Changing an antibody Fv against an archaeal DUF3786 domain-containing protein

Target sequence: MLEDSCGRLLVYISSMSKRKERLKTVSTAVEKTARMLNLDVEVIALKNVNVPIYVYYKDGESEPVPIYCDREREDSTEKVCTALRSMMFVLSFHPKYSALRKIRKEIIRFS

Starting heavy (HC) and light (LC) variable domains, each numbered sequentially: VH: EVQLLESGGGLVQPGGSLRLSCAASGLTLSRYFMTWVRQAPGKGLEWVSGISQTGRRKYYADSVKGRFTISRDNSKNTLYLQMNSLRAEDTAVYYCAKESVFYRYSDYWGQGTLVTVSS VL: DIQMTQSPSSLSASVGDRVTITCRSSQGIGDDLAWYQQKPEKAPQSLIYAADDLESGVPSRFSGSGSGTDFTLTISNLQPEDFATYYCQQGLTYPYTFGGGTKVEIK

All structures and outcomes here come from computation, with no affinity measured.

1. Compared with the parent (the best design so far), does changing LC alanine 50 to proline and LC leucine 92 to tyrosine improve binding? Ala50 has no steady contact, and Leu92, in CDR-L3, rests against target Lys47. Result: No, predicted binding is on a par, and the parent stays. Pro50 also makes no steady contact, while Tyr92 simply takes over the packing on Lys47.

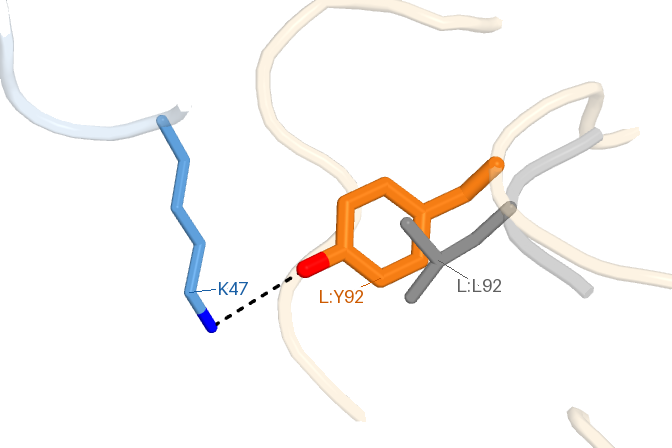
LC leucine 92 to tyrosine beside target Lys47, with the old side chain gray, the new one orange and the target blue. Throughout, dashed lines are the polar contacts of just the one model drawn; some don't hold up in repeat predictions, and the text doesn't count them.

2. Do HC serine 52 to leucine and HC arginine 57 to lysine affect binding? In CDR-H2, Ser52 hydrogen-bonds to target Asp40, and Arg57 forms a salt bridge with it while lying against target Arg8. Result: They seem to: predicted binding weakens, and the mutant cannot be placed reliably. Leucine lacks the hydroxyl that engages Asp40, a plausible cause, though lysine may contribute.

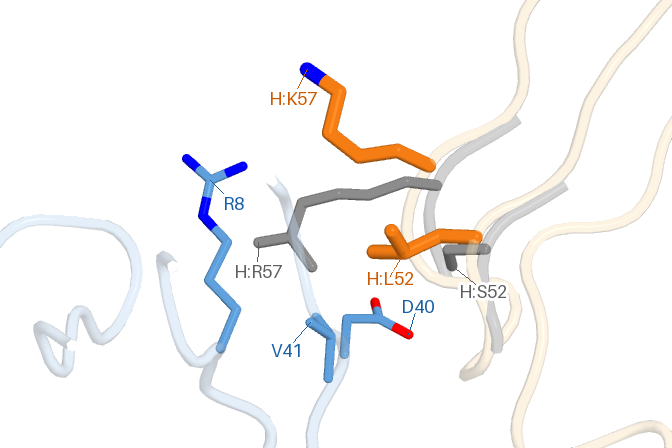
HC serine 52 to leucine and arginine 57 to lysine, overlaid on the parent's pose near target Arg8, Asp40 and Val41.

3. Do HC phenylalanine 102 to glutamate and LC aspartate 52 to glutamate strengthen binding? Phe102, in CDR-H3, lies on target helix residues Leu23 and Ser27, while Asp52 has no steady partner. Result: No, predicted binding gets far weaker, with no dependable binding mode. Putting a charge against a largely nonpolar patch is the likelier culprit.

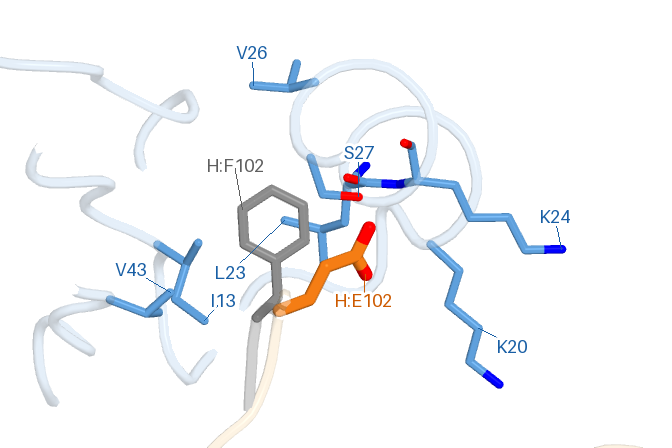
HC phenylalanine 102 to glutamate, overlaid on the parent's pose near target Ile13, Leu23, Ser27 and Val43.

4. Is the effect of HC arginine 31 to glutamine with HC arginine 104 to leucine positive, negative or null? Arg31, in CDR-H1, pairs with target Glu31 but also lies against the like-charged Arg35. Arg104, in CDR-H3, grazes target Val43. Result: Strongly negative in the prediction, and the placement becomes uncertain. Glutamine cannot keep the salt bridge and leucine removes a polar group near the target strand, so either could matter.

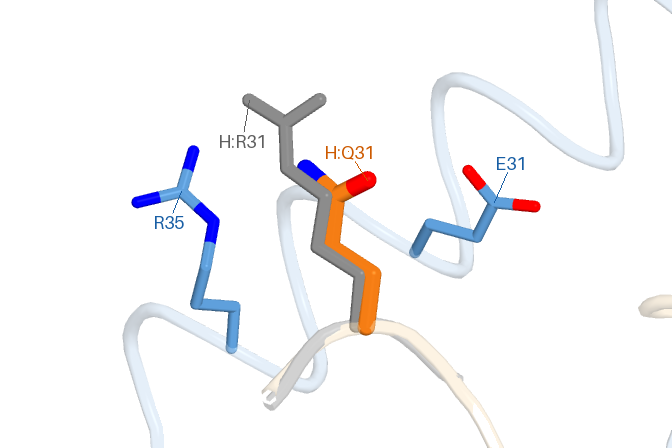
HC arginine 31 to glutamine beside target Glu31 and Arg35.

5. Does the mutant with HC arginine 31 to proline and HC arginine 57 to proline bind better than its parent? These arginines form salt bridges with target Glu31 and Asp40, respectively. Result: No, predicted binding declines sharply, and no convincing complex emerges. Proline can make neither bridge and may distort both loops.

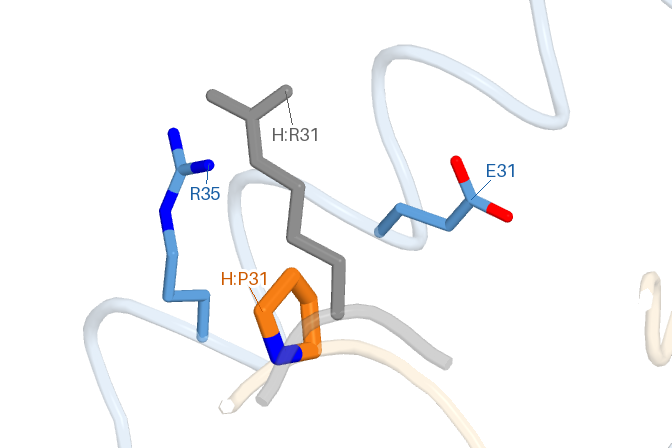
HC arginine 31 to proline near target Glu31 and Arg35.

6. Do HC valine 101 to asparagine and HC arginine 104 to histidine affect binding? Val101, in CDR-H3, touches target Ser27, and Arg104 just reaches target Val43. Result: They don't appear to in the model. Asn101 only brushes target Glu31 and Val43, while His104 hydrogen-bonds to the Val43 backbone, perhaps offsetting the lost packing.

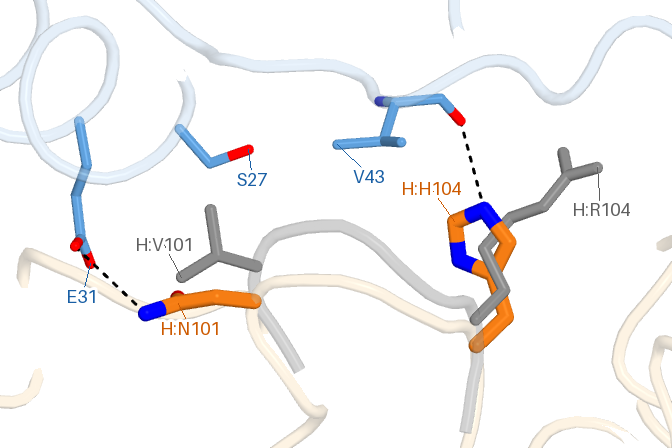
HC valine 101 to asparagine and arginine 104 to histidine, with target Ser27, Glu31 and Val43.

7. Do HC arginine 31 to phenylalanine and HC arginine 57 to histidine strengthen binding? Each arginine pairs with a target acid but sits close to a target arginine, Arg35 and Arg8 respectively. Result: Yes, predicted binding strengthens, and this mutant becomes the parent. Phe31 lies against Arg35, while His57 packs on Arg8 and hydrogen-bonds to Asp40. HC Phe102 gains target Val30 and Glu31, and HC Val101 gains Val43, though HC Gln53 loses its packing on Val41. The rings probably relieve repulsion while preserving contact, but their shares cannot be separated.

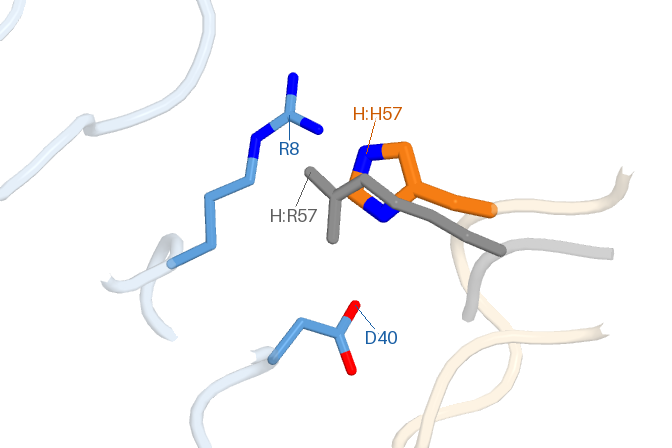
HC arginine 57 to histidine beside target Arg8 and Asp40.

8. Is the effect of HC serine 52 to threonine with HC tyrosine 103 to arginine positive, negative or null? Ser52 hydrogen-bonds to target Asp40, and Tyr103, in CDR-H3, touches target Leu23. Result: Positive in the prediction, so both changes carry forward. Thr52 keeps the hydrogen bond and also reaches target Glu42, which gains a hydrogen bond from HC Tyr59. Arg103 has no steady partner. Threonine's extra methyl may improve the fit, although its effect is not isolated.

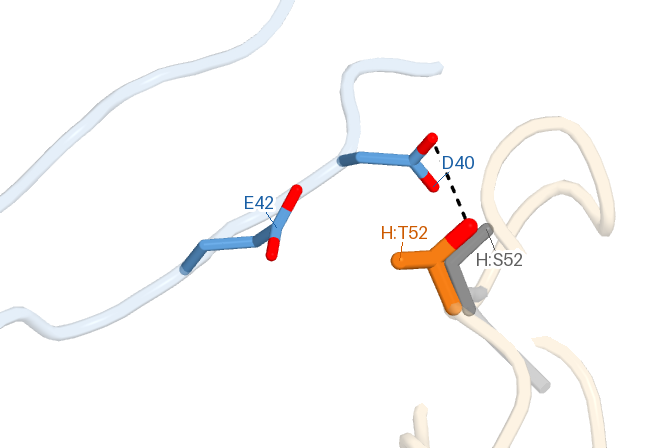
HC serine 52 to threonine with target Asp40 and Glu42.

9. Do LC aspartate 31 to isoleucine and LC aspartate 32 to glutamate improve on the parent? In CDR-L1, Asp31 shares a backbone hydrogen bond with target Ser15, and Asp32 skims Ser15 and Ala45. Result: Yes, predicted binding improves, giving a new parent. Ile31 keeps the backbone bond and leans on target Lys18, while Glu32 settles against Ser15 and Ala45. HC Arg104 now hydrogen-bonds to the target Val43 backbone. The larger side chains together seem to close a gap.

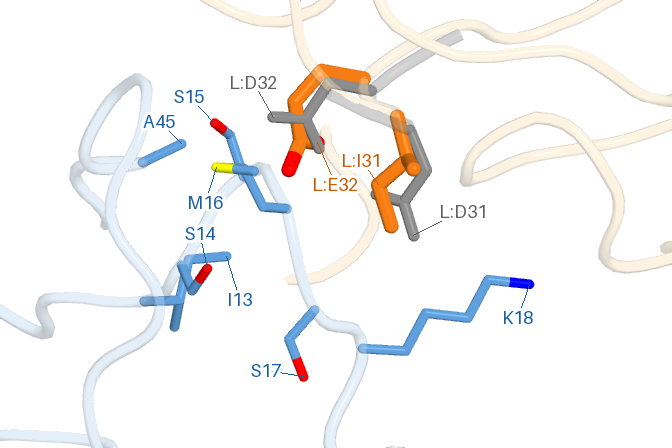
LC aspartate 31 to isoleucine and aspartate 32 to glutamate, near target Ser15, Lys18 and Ala45.

10. Do HC threonine 52 to serine and HC valine 101 to glutamine affect binding? Thr52 hydrogen-bonds to target Asp40, and Val101 rests on target Val43. Result: They seem to: predicted binding weakens. Ser52 keeps the bond, but Gln101 lies against target Glu31, and HC Phe102 loses target Val11, Val30 and Glu31. New contacts elsewhere, including a salt bridge from HC Arg104 to target Glu42, apparently cannot make up for that packing.

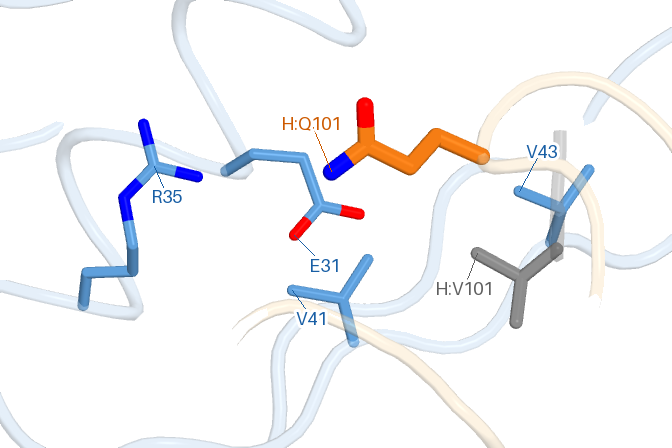
HC valine 101 to glutamine, with target Glu31, Arg35, Val41 and Val43.

11. Do HC valine 101 to glutamine and LC tyrosine 96 to arginine strengthen binding? Val101 contacts target Val43, while Tyr96, in CDR-L3, has no steady contact. Result: No, predicted binding stays about the same. Gln101 packs on target Val41 and hydrogen-bonds to its backbone, and Arg96 finds no partner. Glutamine is tolerated here, hinting that serine 52 contributed to mutant 10's decline.

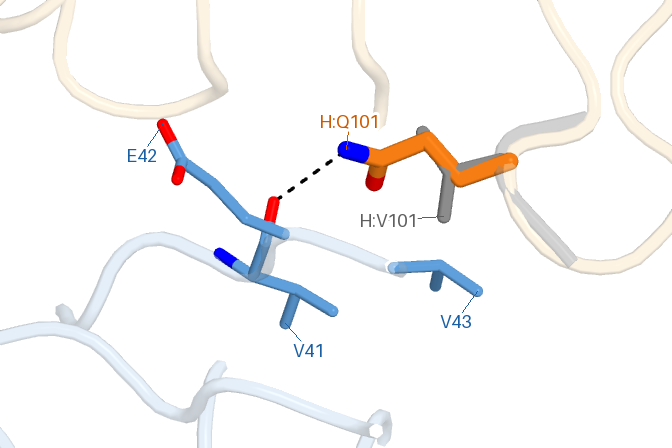
HC valine 101 to glutamine beside target Val41, Glu42 and Val43.

12. Is the effect of HC arginine 104 to phenylalanine with LC aspartate 52 to tryptophan positive, negative or null? Arg104 bonds to the target Val43 backbone and touches Ala45. Asp52, in CDR-L2, now forms a salt bridge with target Lys18. Result: Strongly negative in the prediction, with no trustworthy placement. Neither aromatic side chain can reproduce the polar interaction it replaces, which may explain the drop.

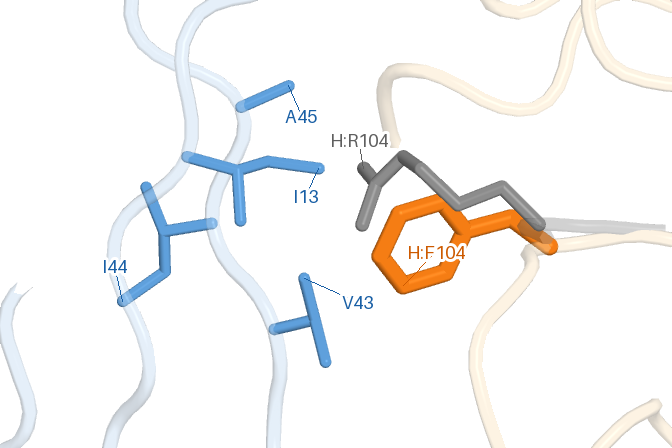
HC arginine 104 to phenylalanine, overlaid on the parent's pose near target Ile13, Val43, Ile44 and Ala45.

13. Do HC phenylalanine 31 to alanine and HC tyrosine 59 to isoleucine improve on the parent? Phe31 lies against target Arg35, and Tyr59, in CDR-H2, hydrogen-bonds to target Glu42. Result: No, predicted binding declines. Ala31 still touches Arg35, but Ile59 has no steady contact, and HC His57 loses its bond to target Asp40. Both the smaller surface and the thinner hydrogen-bond network may cost something.

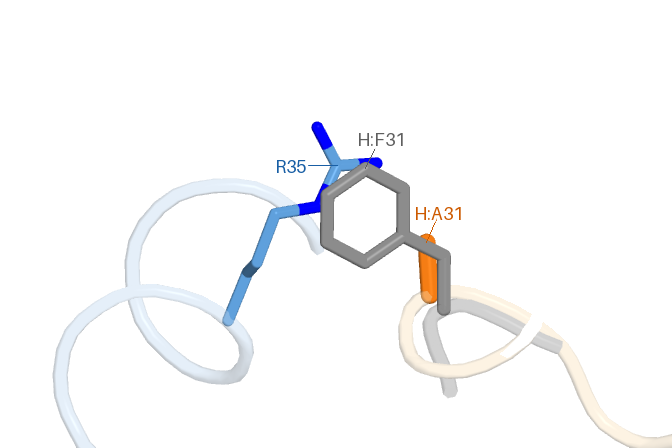
HC phenylalanine 31 to alanine beside target Arg35.

14. Do HC valine 101 to isoleucine and LC isoleucine 31 to valine affect binding? Val101 rests on target Val43, while Ile31 holds the target Ser15 backbone and touches Lys18. Result: They don't appear to in the model. Ile101 adds target Val41, and Val31 keeps the backbone bond but loses Lys18. These small shifts may cancel.

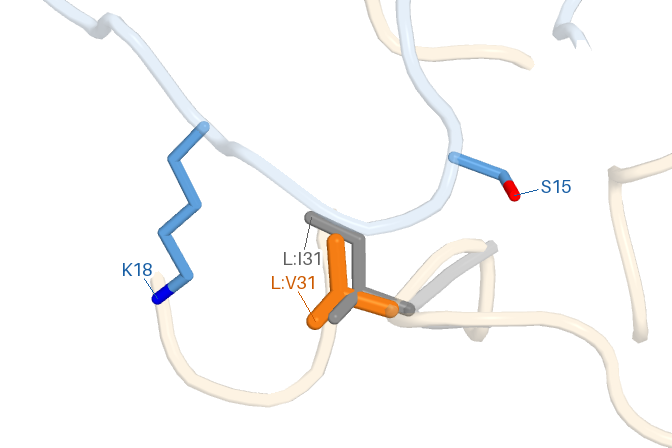
LC isoleucine 31 to valine near target Ser15 and Lys18.

15. Do HC phenylalanine 31 to tryptophan and LC leucine 92 to glutamine strengthen binding? Phe31 contacts target Arg35, and Leu92 now sits against target Ala45. Result: No, predicted binding stays about the same. Trp31 keeps Arg35, while Gln92 hydrogen-bonds to target Ser15 and the Ala45 backbone and touches Lys47. The contacts do not explain why these extra bonds bring no gain.

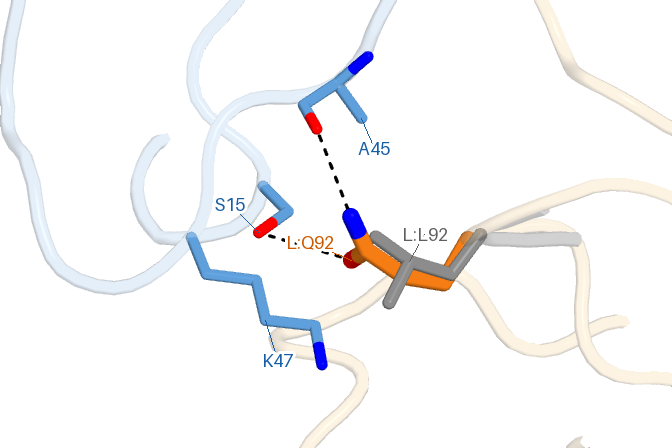
LC leucine 92 to glutamine with target Ser15, Ala45 and Lys47.

16. Is the effect of HC phenylalanine 31 to tryptophan with LC aspartate 52 to glutamate positive, negative or null? Phe31 packs against target Arg35, and Asp52 pairs with target Lys18. Result: Null in the prediction. Trp31 again lies on Arg35. Glu52 loses the salt bridge, while LC Gly28 and Glu32 gain hydrogen bonds to target Lys47 and Ser15, and HC Thr54 touches Leu39. The bridge looks replaceable, and glutamate's tolerance here points further toward position 102 in mutant 3.

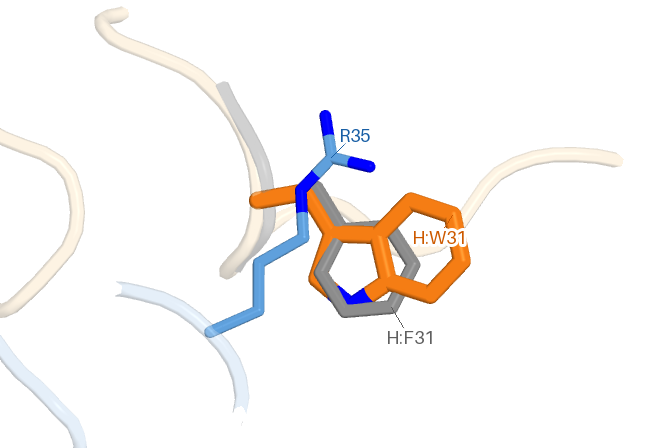
HC phenylalanine 31 to tryptophan beside target Arg35.

17. Do HC glutamine 53 to isoleucine and HC arginine 104 to phenylalanine improve on the parent? Gln53, in CDR-H2, hydrogen-bonds to target Asp40 through its own backbone and also bonds to the Val41 backbone. Arg104 bonds to the target Val43 backbone and touches Ala45. Result: No, predicted binding declines steeply, and the pose is unresolved. Both side chains lose their hydrogen-bond donors. Every mutant with a nonpolar residue at 104 fares much worse, suggesting a need for a donor there, though each carries a second change.

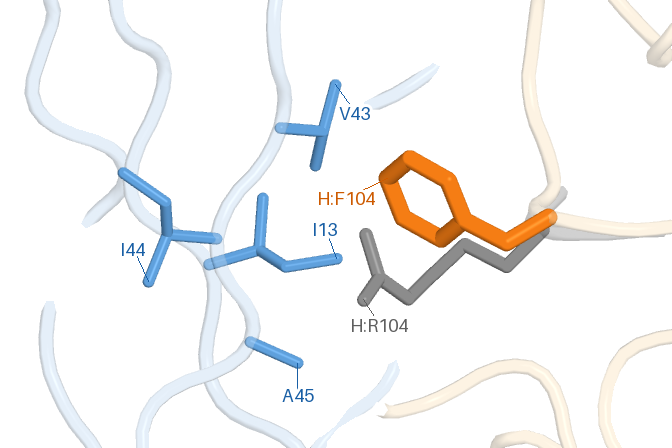
HC arginine 104 to phenylalanine, laid onto the parent's pose beside target Ile13, Val43, Ile44 and Ala45.

The best design is mutant 9, which has a confidently modelled interface and is predicted to bind far better than the start. It carries HC Phe31, Thr52, His57 and Arg103, with LC Ile31 and Glu32.

Final sequences: VH: EVQLLESGGGLVQPGGSLRLSCAASGLTLSFYFMTWVRQAPGKGLEWVSGITQTGRHKYYADSVKGRFTISRDNSKNTLYLQMNSLRAEDTAVYYCAKESVFRRYSDYWGQGTLVTVSS VL: DIQMTQSPSSLSASVGDRVTITCRSSQGIGIELAWYQQKPEKAPQSLIYAADDLESGVPSRFSGSGSGTDFTLTISNLQPEDFATYYCQQGLTYPYTFGGGTKVEIK

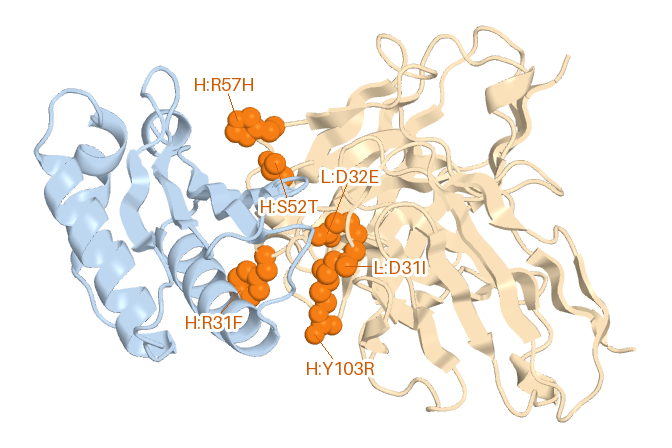
The final complex, with the target pale blue, the binder pale orange and the side chains that differ from the start as orange spheres.

The predictions favor a binder that meets the target strand from Asp40 to Ala45 with hydrogen bonds. HC Thr52, Gln53, Thr54 and His57 gather around Asp40, HC Tyr59 reaches Glu42, and HC 104 suits a donor, arginine or histidine, for the Val43 backbone. Beside that strand, they favor keeping HC Phe102 on the largely nonpolar patch of target Val11, Leu23, Val30, Val41 and Val43.

Opposite target Arg35 and Arg8, the predictions prefer rings to arginines: phenylalanine or tryptophan at HC 31, and histidine at HC 57. On the light chain, they favor a branched nonpolar residue at 31 with glutamate at 32 against target Ser15, while LC Asp52 and Asp53 complement target Lys18 and Lys20. HC 101 and LC 92 look more permissive. Judging from paired changes, the choices to avoid are a charge at HC 102, nonpolar residues at HC 104, leucine at HC 52, and prolines at HC 31 and 57.